What stands out on this face of the target? A phenylalanine lies open to a partner on a helix, in a site otherwise rich in lysine and arginine. The target is the protein component of ribonuclease P from Bacteroidota, which helps the enzyme's RNA process precursor tRNAs.

Target: MKFDLKKSERIHHRDEIQMLFTKGKTFVDFPFRVIYLSVPKETEAVKIAVSIPKKKIKKAVDRNLLKRRTKEAYRLNKHSLKSAIAKQEFTLLIMFIFQSKEILPFMEIQDKINRILLRLEKLYGKTD

What is set against it? A three-helix minibinder of 63 residues, the first template:

Starting binder: MSIEEIKARIAELKAQALEKFELWKEKWPDDDGDESLEDDNFQEAVALTQEIFELEDKLEALQ

Predicted starting complex, target first:
């Protein structure tokens, strides 16, 4: 089982990000707002992006820290969701938007990311 | 706010968000990593979209 986060697992096409915001579904699990959208199947089952709003976290060093913690939390917990989506005929796009004004410790971020990924797995895993 | 006022505000916010997304896409090429997500136009588009989501939730609760 690989825990790396490849470039292909990140959303890097600007039209995909805009499509998330215009057509995506959303929920909140504080400190994250999650936007997600199924798209035509690609090689990767799941692709992610992370946004840390400047209105919430003013210093770039702090935003970079939170981005790194969020990506690491995803990297360590992504495999169950990826396996479930890989069985489907679509790719899942996910954006995590941080909503807290506080710099949260890694373990708290990991708990919330894991809960979010489990929720998404349940939403799509029942279509078998 | 009335139902009509909420709908009008959502339409206004959608137009503003679209403008910010287009300015953002014009400035940033694909495949530039996460740096484009720090752009002020992107940041504003996200904020506008979150406000749209909140108003849509409010509208659903009234109907």
């Amino acid at each position: 089982m690989k825990f790396d986060l490849k470039k292909s697992e990140r959303i890097h096409h600007r039209d995909e990000i805009q499509m998330l915001f215009t057509k995506g579904k959303t929920f909140v699990d504080f400190p994250f707002r999650v936007i997600y959208l199924s798209v035509p199947k690609e090689t990767e089952a799941v692709k992610i992006a992370v946004s840390i709003p400047k209105k919430k976290i003013k210093k770039a060093v702090d935003r970079n820290l939170l981005k790194r913690r969020t990506k690491e939390a995803y990297r360590l917990n992504k495999h169950s969701l990826k396996s479930a989506i890989a069985k489907q005929e679509f790719t899942l796009l996910i954006m995590f938007i941080f909503q807290s004004k506080e710099i949260l410790p890694f373990m708290e971020i990991q708990d919330k990311i894991n809960r979010i990924l489990l929720r998404l797995e349940k939403l799509y895993g029942k279509t078998d | 706010m009335s139902i009509e006022e909420i709908k009008a505000r959502i339409a206004e916010l959608k137009a503003q968000a679209l403008e910010k997304f287009e300015l953002w896409k014009e400035k940033w090429p694909d495949d530039d990593g996460d740096e484009s997500l720090e752009d002020d136009n992107f940041q504003e588009a996200v904020a506008l979209t979150q406000e749209i989501f909140e108003l849509e939730d409010k509208l659903e609760a009234l109907q």

The target's open phenylalanine is F21, and the binder's F21, F42, V46 and T49 all pack against it. The binder's F53 reaches the strand residues R33 and I35, while its acids face the target's lysines and arginines. Every structure and every outcome here is computed, not measured.

What happens when helix 1 takes F21I and K25E while helix 3 takes F42W? Predicted affinity decreases sharply, and the template stays. The binder's K25 had a salt bridge with the target's D15 and a hydrogen bond to Q18; E25 gives up both and pairs with R14 instead. I21 still packs on the target's F21, whereas W42 no longer does, though it gains a hydrogen bond to S51. Putting an acid near D15 may hurt, but the three edits cannot be separated.

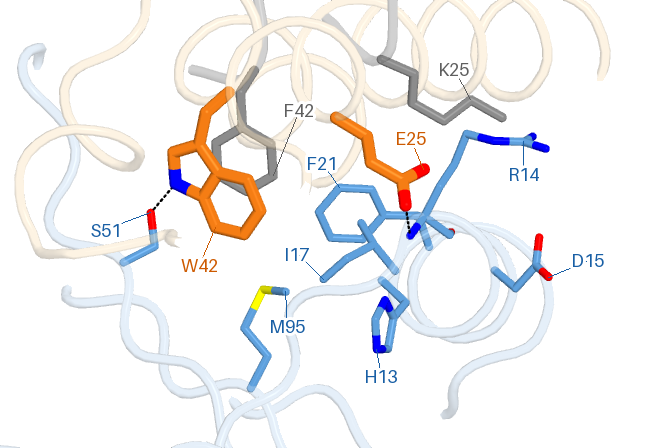
Close-up of F42W and K25E near the target's R14, D15, I17, F21 and S51, with the old side chains gray, the new ones orange and the target's residues blue. Only one of the repeated predictions is pictured each time, with dashes for its possible hydrogen bonds; some don't hold up in repeat predictions, and the text doesn't count them.

Can the loop after helix 1 do without its acid, in the edit D31G? The modelled interaction gets weaker, so D31 remains. It forms a salt bridge with the target's K7, and glycine, with no side chain, cannot replace it. The neighboring D30 also loses its contacts with H13 and R14. The lost charge pairing probably contributes.

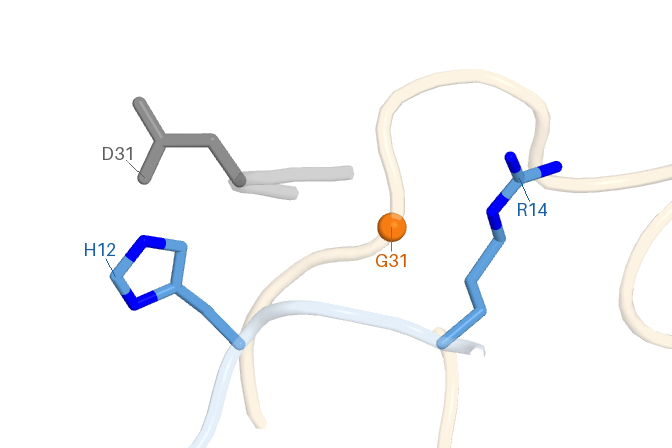
Close-up of D31G beside the target's H12 and R14.

Helix 2 places E38 opposite two basic residues; what if the edit is E38R? It is predicted to be strongly deleterious, and the template is unchanged. E38 has salt bridges with the target's R63 and K67. R38 keeps the backbone hydrogen bond to K54 and gains one to N64, but sets its positive charge close to K67. Repulsion between like charges is a likely reason.

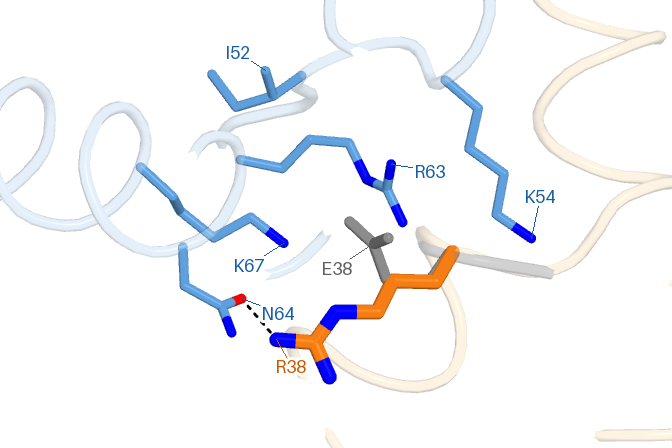
Close-up of E38R with the target's K54, R63, N64 and K67.

Does D30 need its charge, or will the edit D30N serve? The edit is predicted to be neutral, and the template keeps D30. The aspartate packs on the target's H13 and makes a hydrogen bond to the backbone of R14; N30 holds neither contact steadily. D31 also trades its salt bridge with K7 for packing on H12. The contacts alone would suggest a loss, so they don't explain this result.

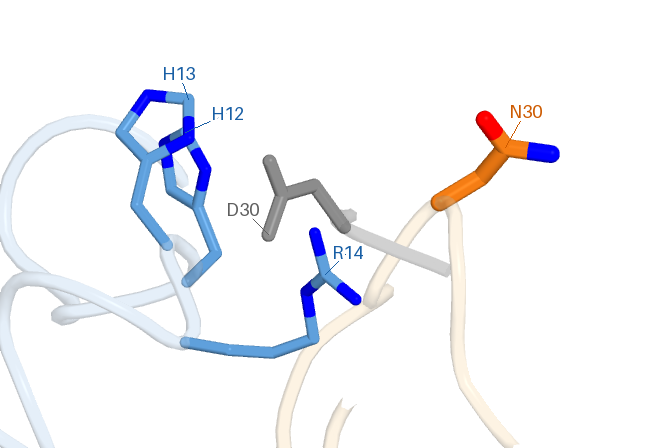
Close-up of D30N near the target's H12, H13 and R14.

Would the other common basic residue fare differently at position 38, as E38K? Predicted affinity again decreases by a large margin, and E38 stays. K38 loses the salt bridges with the target's R63 and K67, as well as the backbone hydrogen bond to K54, and makes only slight contact with N64 and K67. A positive side chain seems poorly suited to so basic a patch.

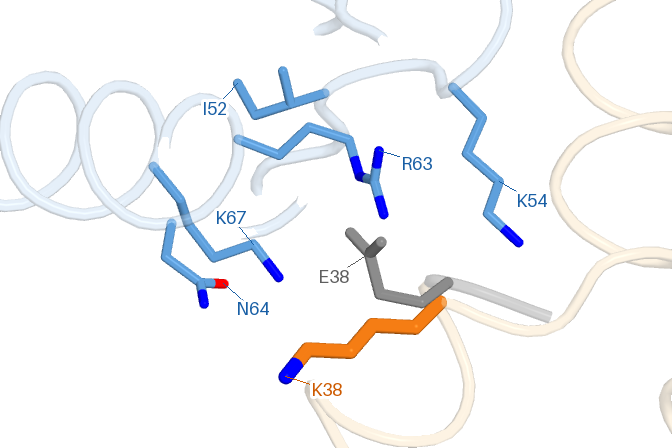
Close-up of E38K with the target's K54, R63, N64 and K67.

What if position 38 stays acidic but shorter, with E38D joined by Q43E and V46Y on helix 3? This variant is predicted to be strongly deleterious, and none of its edits is kept. Yet D38 retains the salt bridges with the target's R63 and K67, E43 retains its contacts with P53 and K54, and Y46 still packs on F21 and I97 while adding a hydrogen bond to Q99. Apart from a lost salt bridge between D31 and K7, little in the contacts accounts for the size of the drop, and no single edit can be blamed.

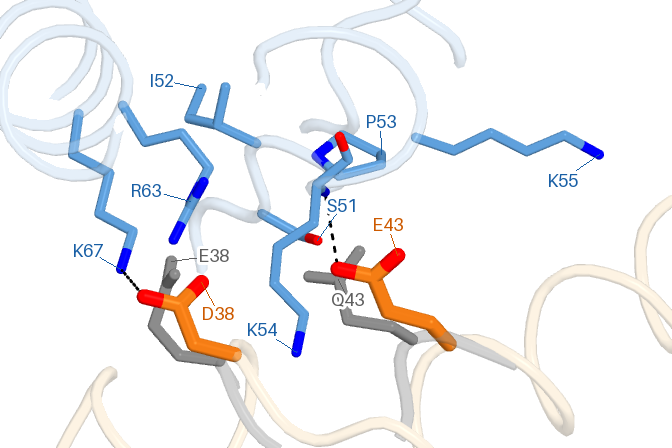
Close-up of E38D and Q43E near the target's P53, K54, R63 and K67.

How much rests on the ring near the end of helix 3, if the edit is F53G? A great deal, it seems: the modelled interaction gets much weaker, and F53 stays. The phenylalanine packs on the target's T26, R33 and I35, and glycine touches none of them steadily. Losing the whole side chain probably leaves this strand surface uncovered.

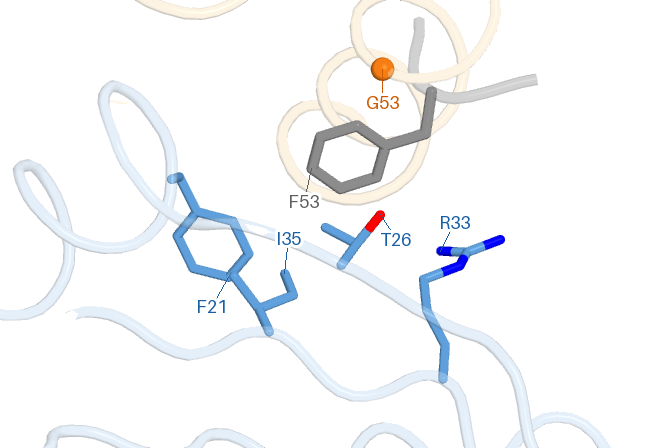
Close-up of F53G beside the target's T26, R33 and I35.

Must that position be greasy, or can it carry a charge, as in F53E? The edit is predicted to be neutral, and the template keeps its phenylalanine. E53 gives up the packing on I35 but forms a salt bridge with the target's R33 and a hydrogen bond to T26. The new charge pairing may offset the lost packing.

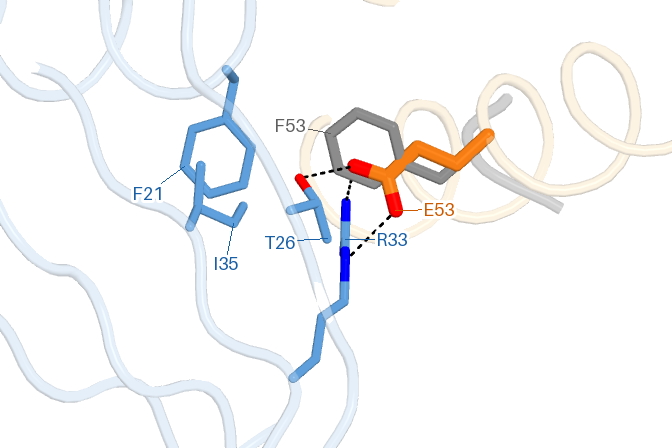
Close-up of F53E with the target's T26, R33 and I35.

What does a smaller greasy side chain do there, when F53L comes with L37R and D40L? Predicted affinity decreases sharply, and the template stands. L53 still packs on the target's R33 and I35 but loses T26. L40 gives up a salt bridge with K54, while R37 gains packing on I17 and a hydrogen bond to the backbone of I11. Removing the acid at 40 may cost something beside a lysine, but the variant doesn't isolate it.

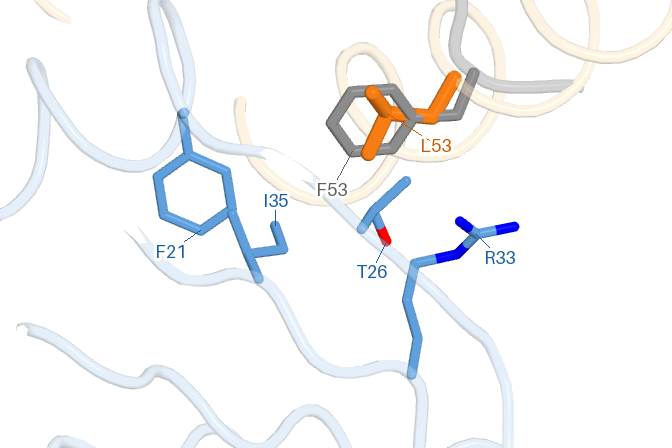
Close-up of F53L near the target's T26, R33 and I35.

Will a smaller aromatic do on helix 1, as W24Y? The modelled interaction gets weaker, and W24 remains. Tryptophan packs on the target's R14 and I17; tyrosine only grazes I17. The salt bridge between D31 and K7 disappears too. The smaller ring probably covers less of the surface.

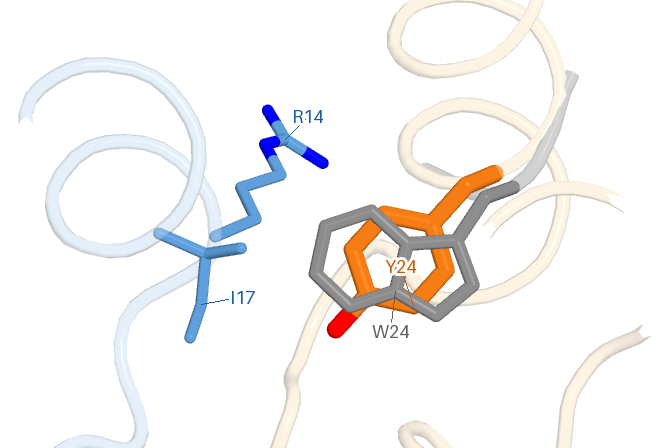
Close-up of W24Y beside the target's R14 and I17.

Just before helix 2, D32 makes only slight contact with R14; what does the edit D32V do? Predicted affinity increases, and V32 joins the template. It packs on the target's H12, H13, R14 and I17, and its backbone pairs with that of H12 through a hydrogen bond. A nonpolar side chain plausibly suits a spot that includes I17.

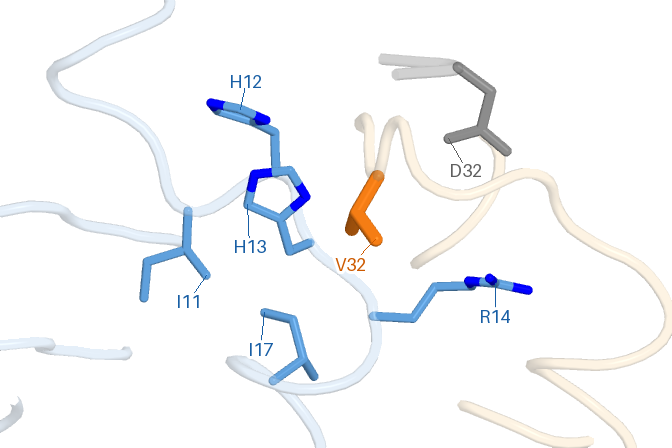
Close-up of D32V with the target's H12, H13, R14 and I17.

With V32 in place, what follows from three edits on helix 3, F42Y, A47E and T49Y? Together they are predicted to be beneficial, and all three are carried forward. Y42 still packs on the target's I17 and adds a hydrogen bond to S51, though it lets go of F21. Y49 packs on F21 and T22, where T49 reached only F21, and E47 packs on K55. The larger aromatic at 49 may help cover F21, but credit belongs to the set.

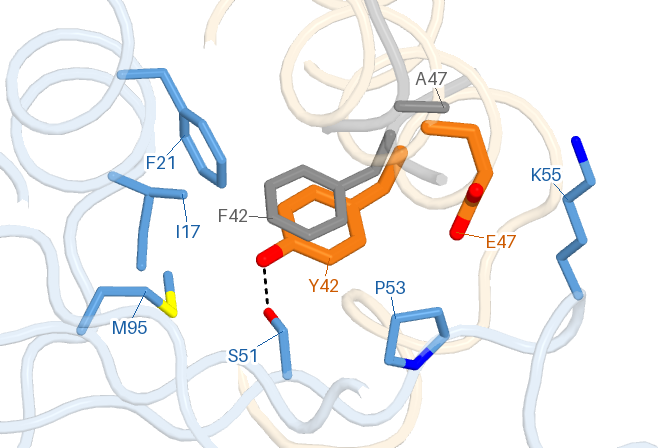
Close-up of F42Y and A47E near the target's I17, F21, S51 and K55.

Can position 38 lose its charge but stay polar, with E38Q alongside V46W and E47Y? The modelled interaction gets weaker, and the template holds. Q38 keeps its backbone hydrogen bond to K54 and makes another to R63, but the salt bridges with the target's R63 and K67 are gone. W46 packs more widely, on F21, R33, P53 and I97, and Y47 still packs on K55. The missing charge at 38 may matter, though the edits are not separated.

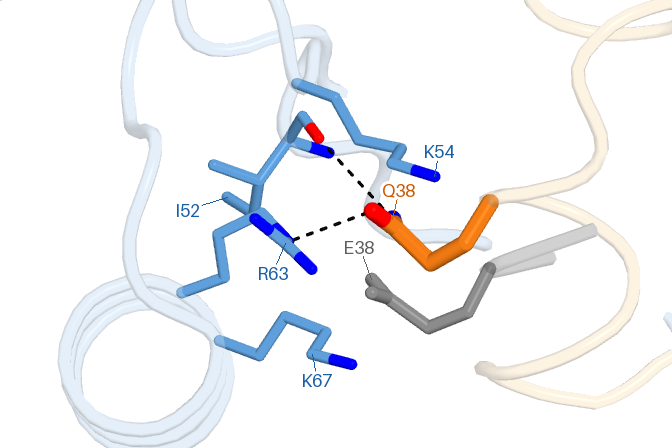
Close-up of E38Q with the target's K54, R63 and K67.

What does D31G do in this newer template, together with E54G and E56Q? The variant is predicted to be neutral, and the template doesn't change. G31 loses the salt bridge with the target's K7 and the hydrogen bond to H12, while V32 gains packing on H13 and I17. Positions 54 and 56 have no steady contact before or after. The added nonpolar packing may offset the lost polar contacts.

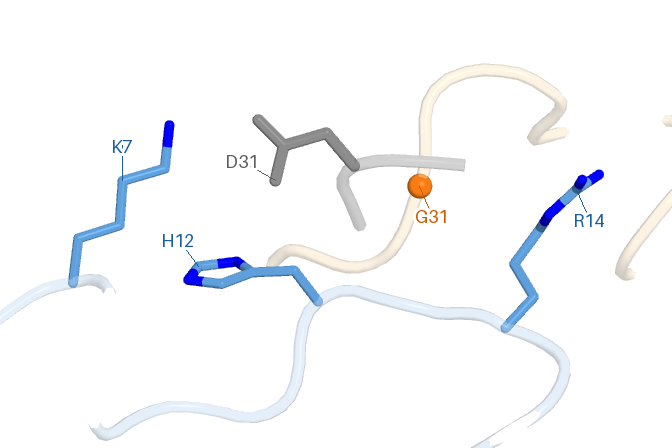
Close-up of D31G near the target's K7, H12 and R14.

How does the template respond to L37F, Y49S and Q50L? Predicted affinity holds level, and none of the three is adopted. S49 keeps contact with the target's F21 but loses T22. F37 packs on I17 and A49, and L50 packs on R33 and I97. These new nonpolar contacts might make up for the smaller residue at 49, but the edits are not tested apart.

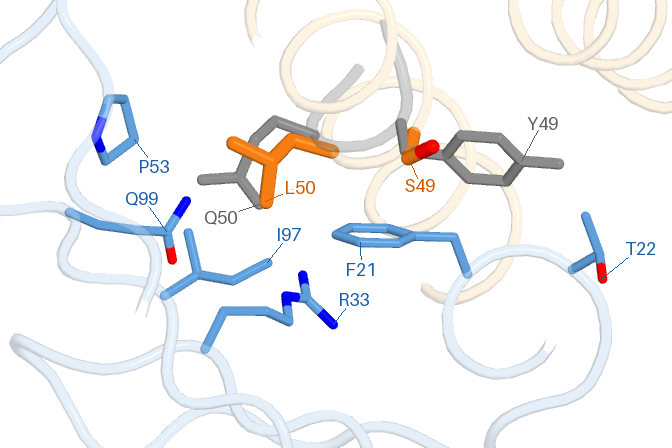
Close-up of Q50L and Y49S with the target's F21, T22, R33 and I97.

And D31G by itself in this template? It is predicted to be neutral, so D31 stays. The salt bridge with the target's K7 goes, as do the contacts of D30 with H13 and R14, while V32 again reaches H13 and I17 and V46 packs on I97. As before, the extra packing may compensate; the first template, with D32, had no V32 to supply it.

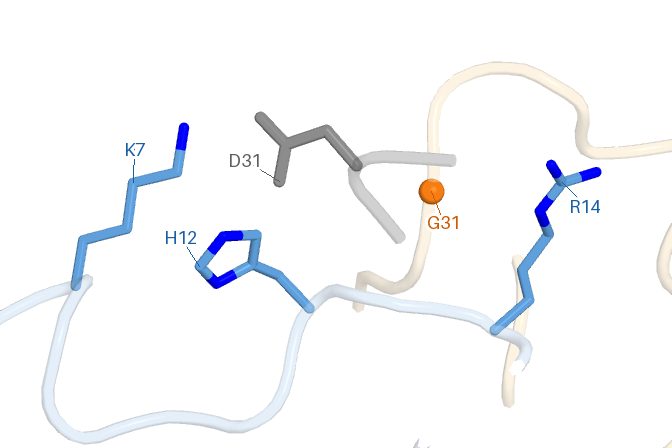
Close-up of D31G beside the target's K7, H12 and R14.

Which design stands at the end? It is the template carrying D32V, F42Y, A47E and T49Y, with a large predicted gain in affinity over the starting binder.

Final binder: MSIEEIKARIAELKAQALEKFELWKEKWPDDVGDESLEDDNYQEAVELYQEIFELEDKLEALQ

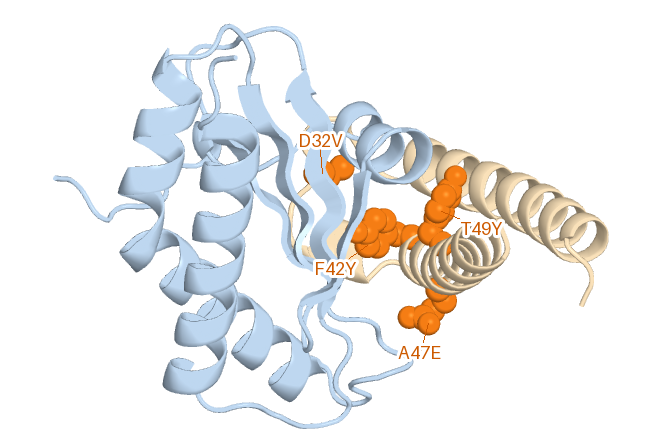
The whole final complex, with the target pale blue, the binder pale orange and the side chains that differ from the start shown as orange spheres.

What, then, does this target want from a binder? The predictions favor an acid at 38, facing the target's R63 and K67: lysine and arginine each cost a great deal alone, while aspartate and glutamine were tried only in company. At 53 they favor a side chain that engages the strand, either phenylalanine or a glutamate paired with R33, and disfavor glycine. At 24 they favor tryptophan over tyrosine, against R14 and I17. At 32 they favor valine over aspartate, beside H12 and I17.

Other lessons are softer. Tyrosines at 42 and 49 and glutamate at 47 help as a set, and serine at 49 is tolerated in one combination. The acid at 31 matters in the first template but not measurably in the later one, and asparagine at 30 is neutral. Keeping K25 opposite D15 and D40 opposite K54 is sensible on grounds of charge, but neither is tested alone. Above all, the predictions advise against placing positive charge at 38, or leaving the strand near R33 and I35 bare.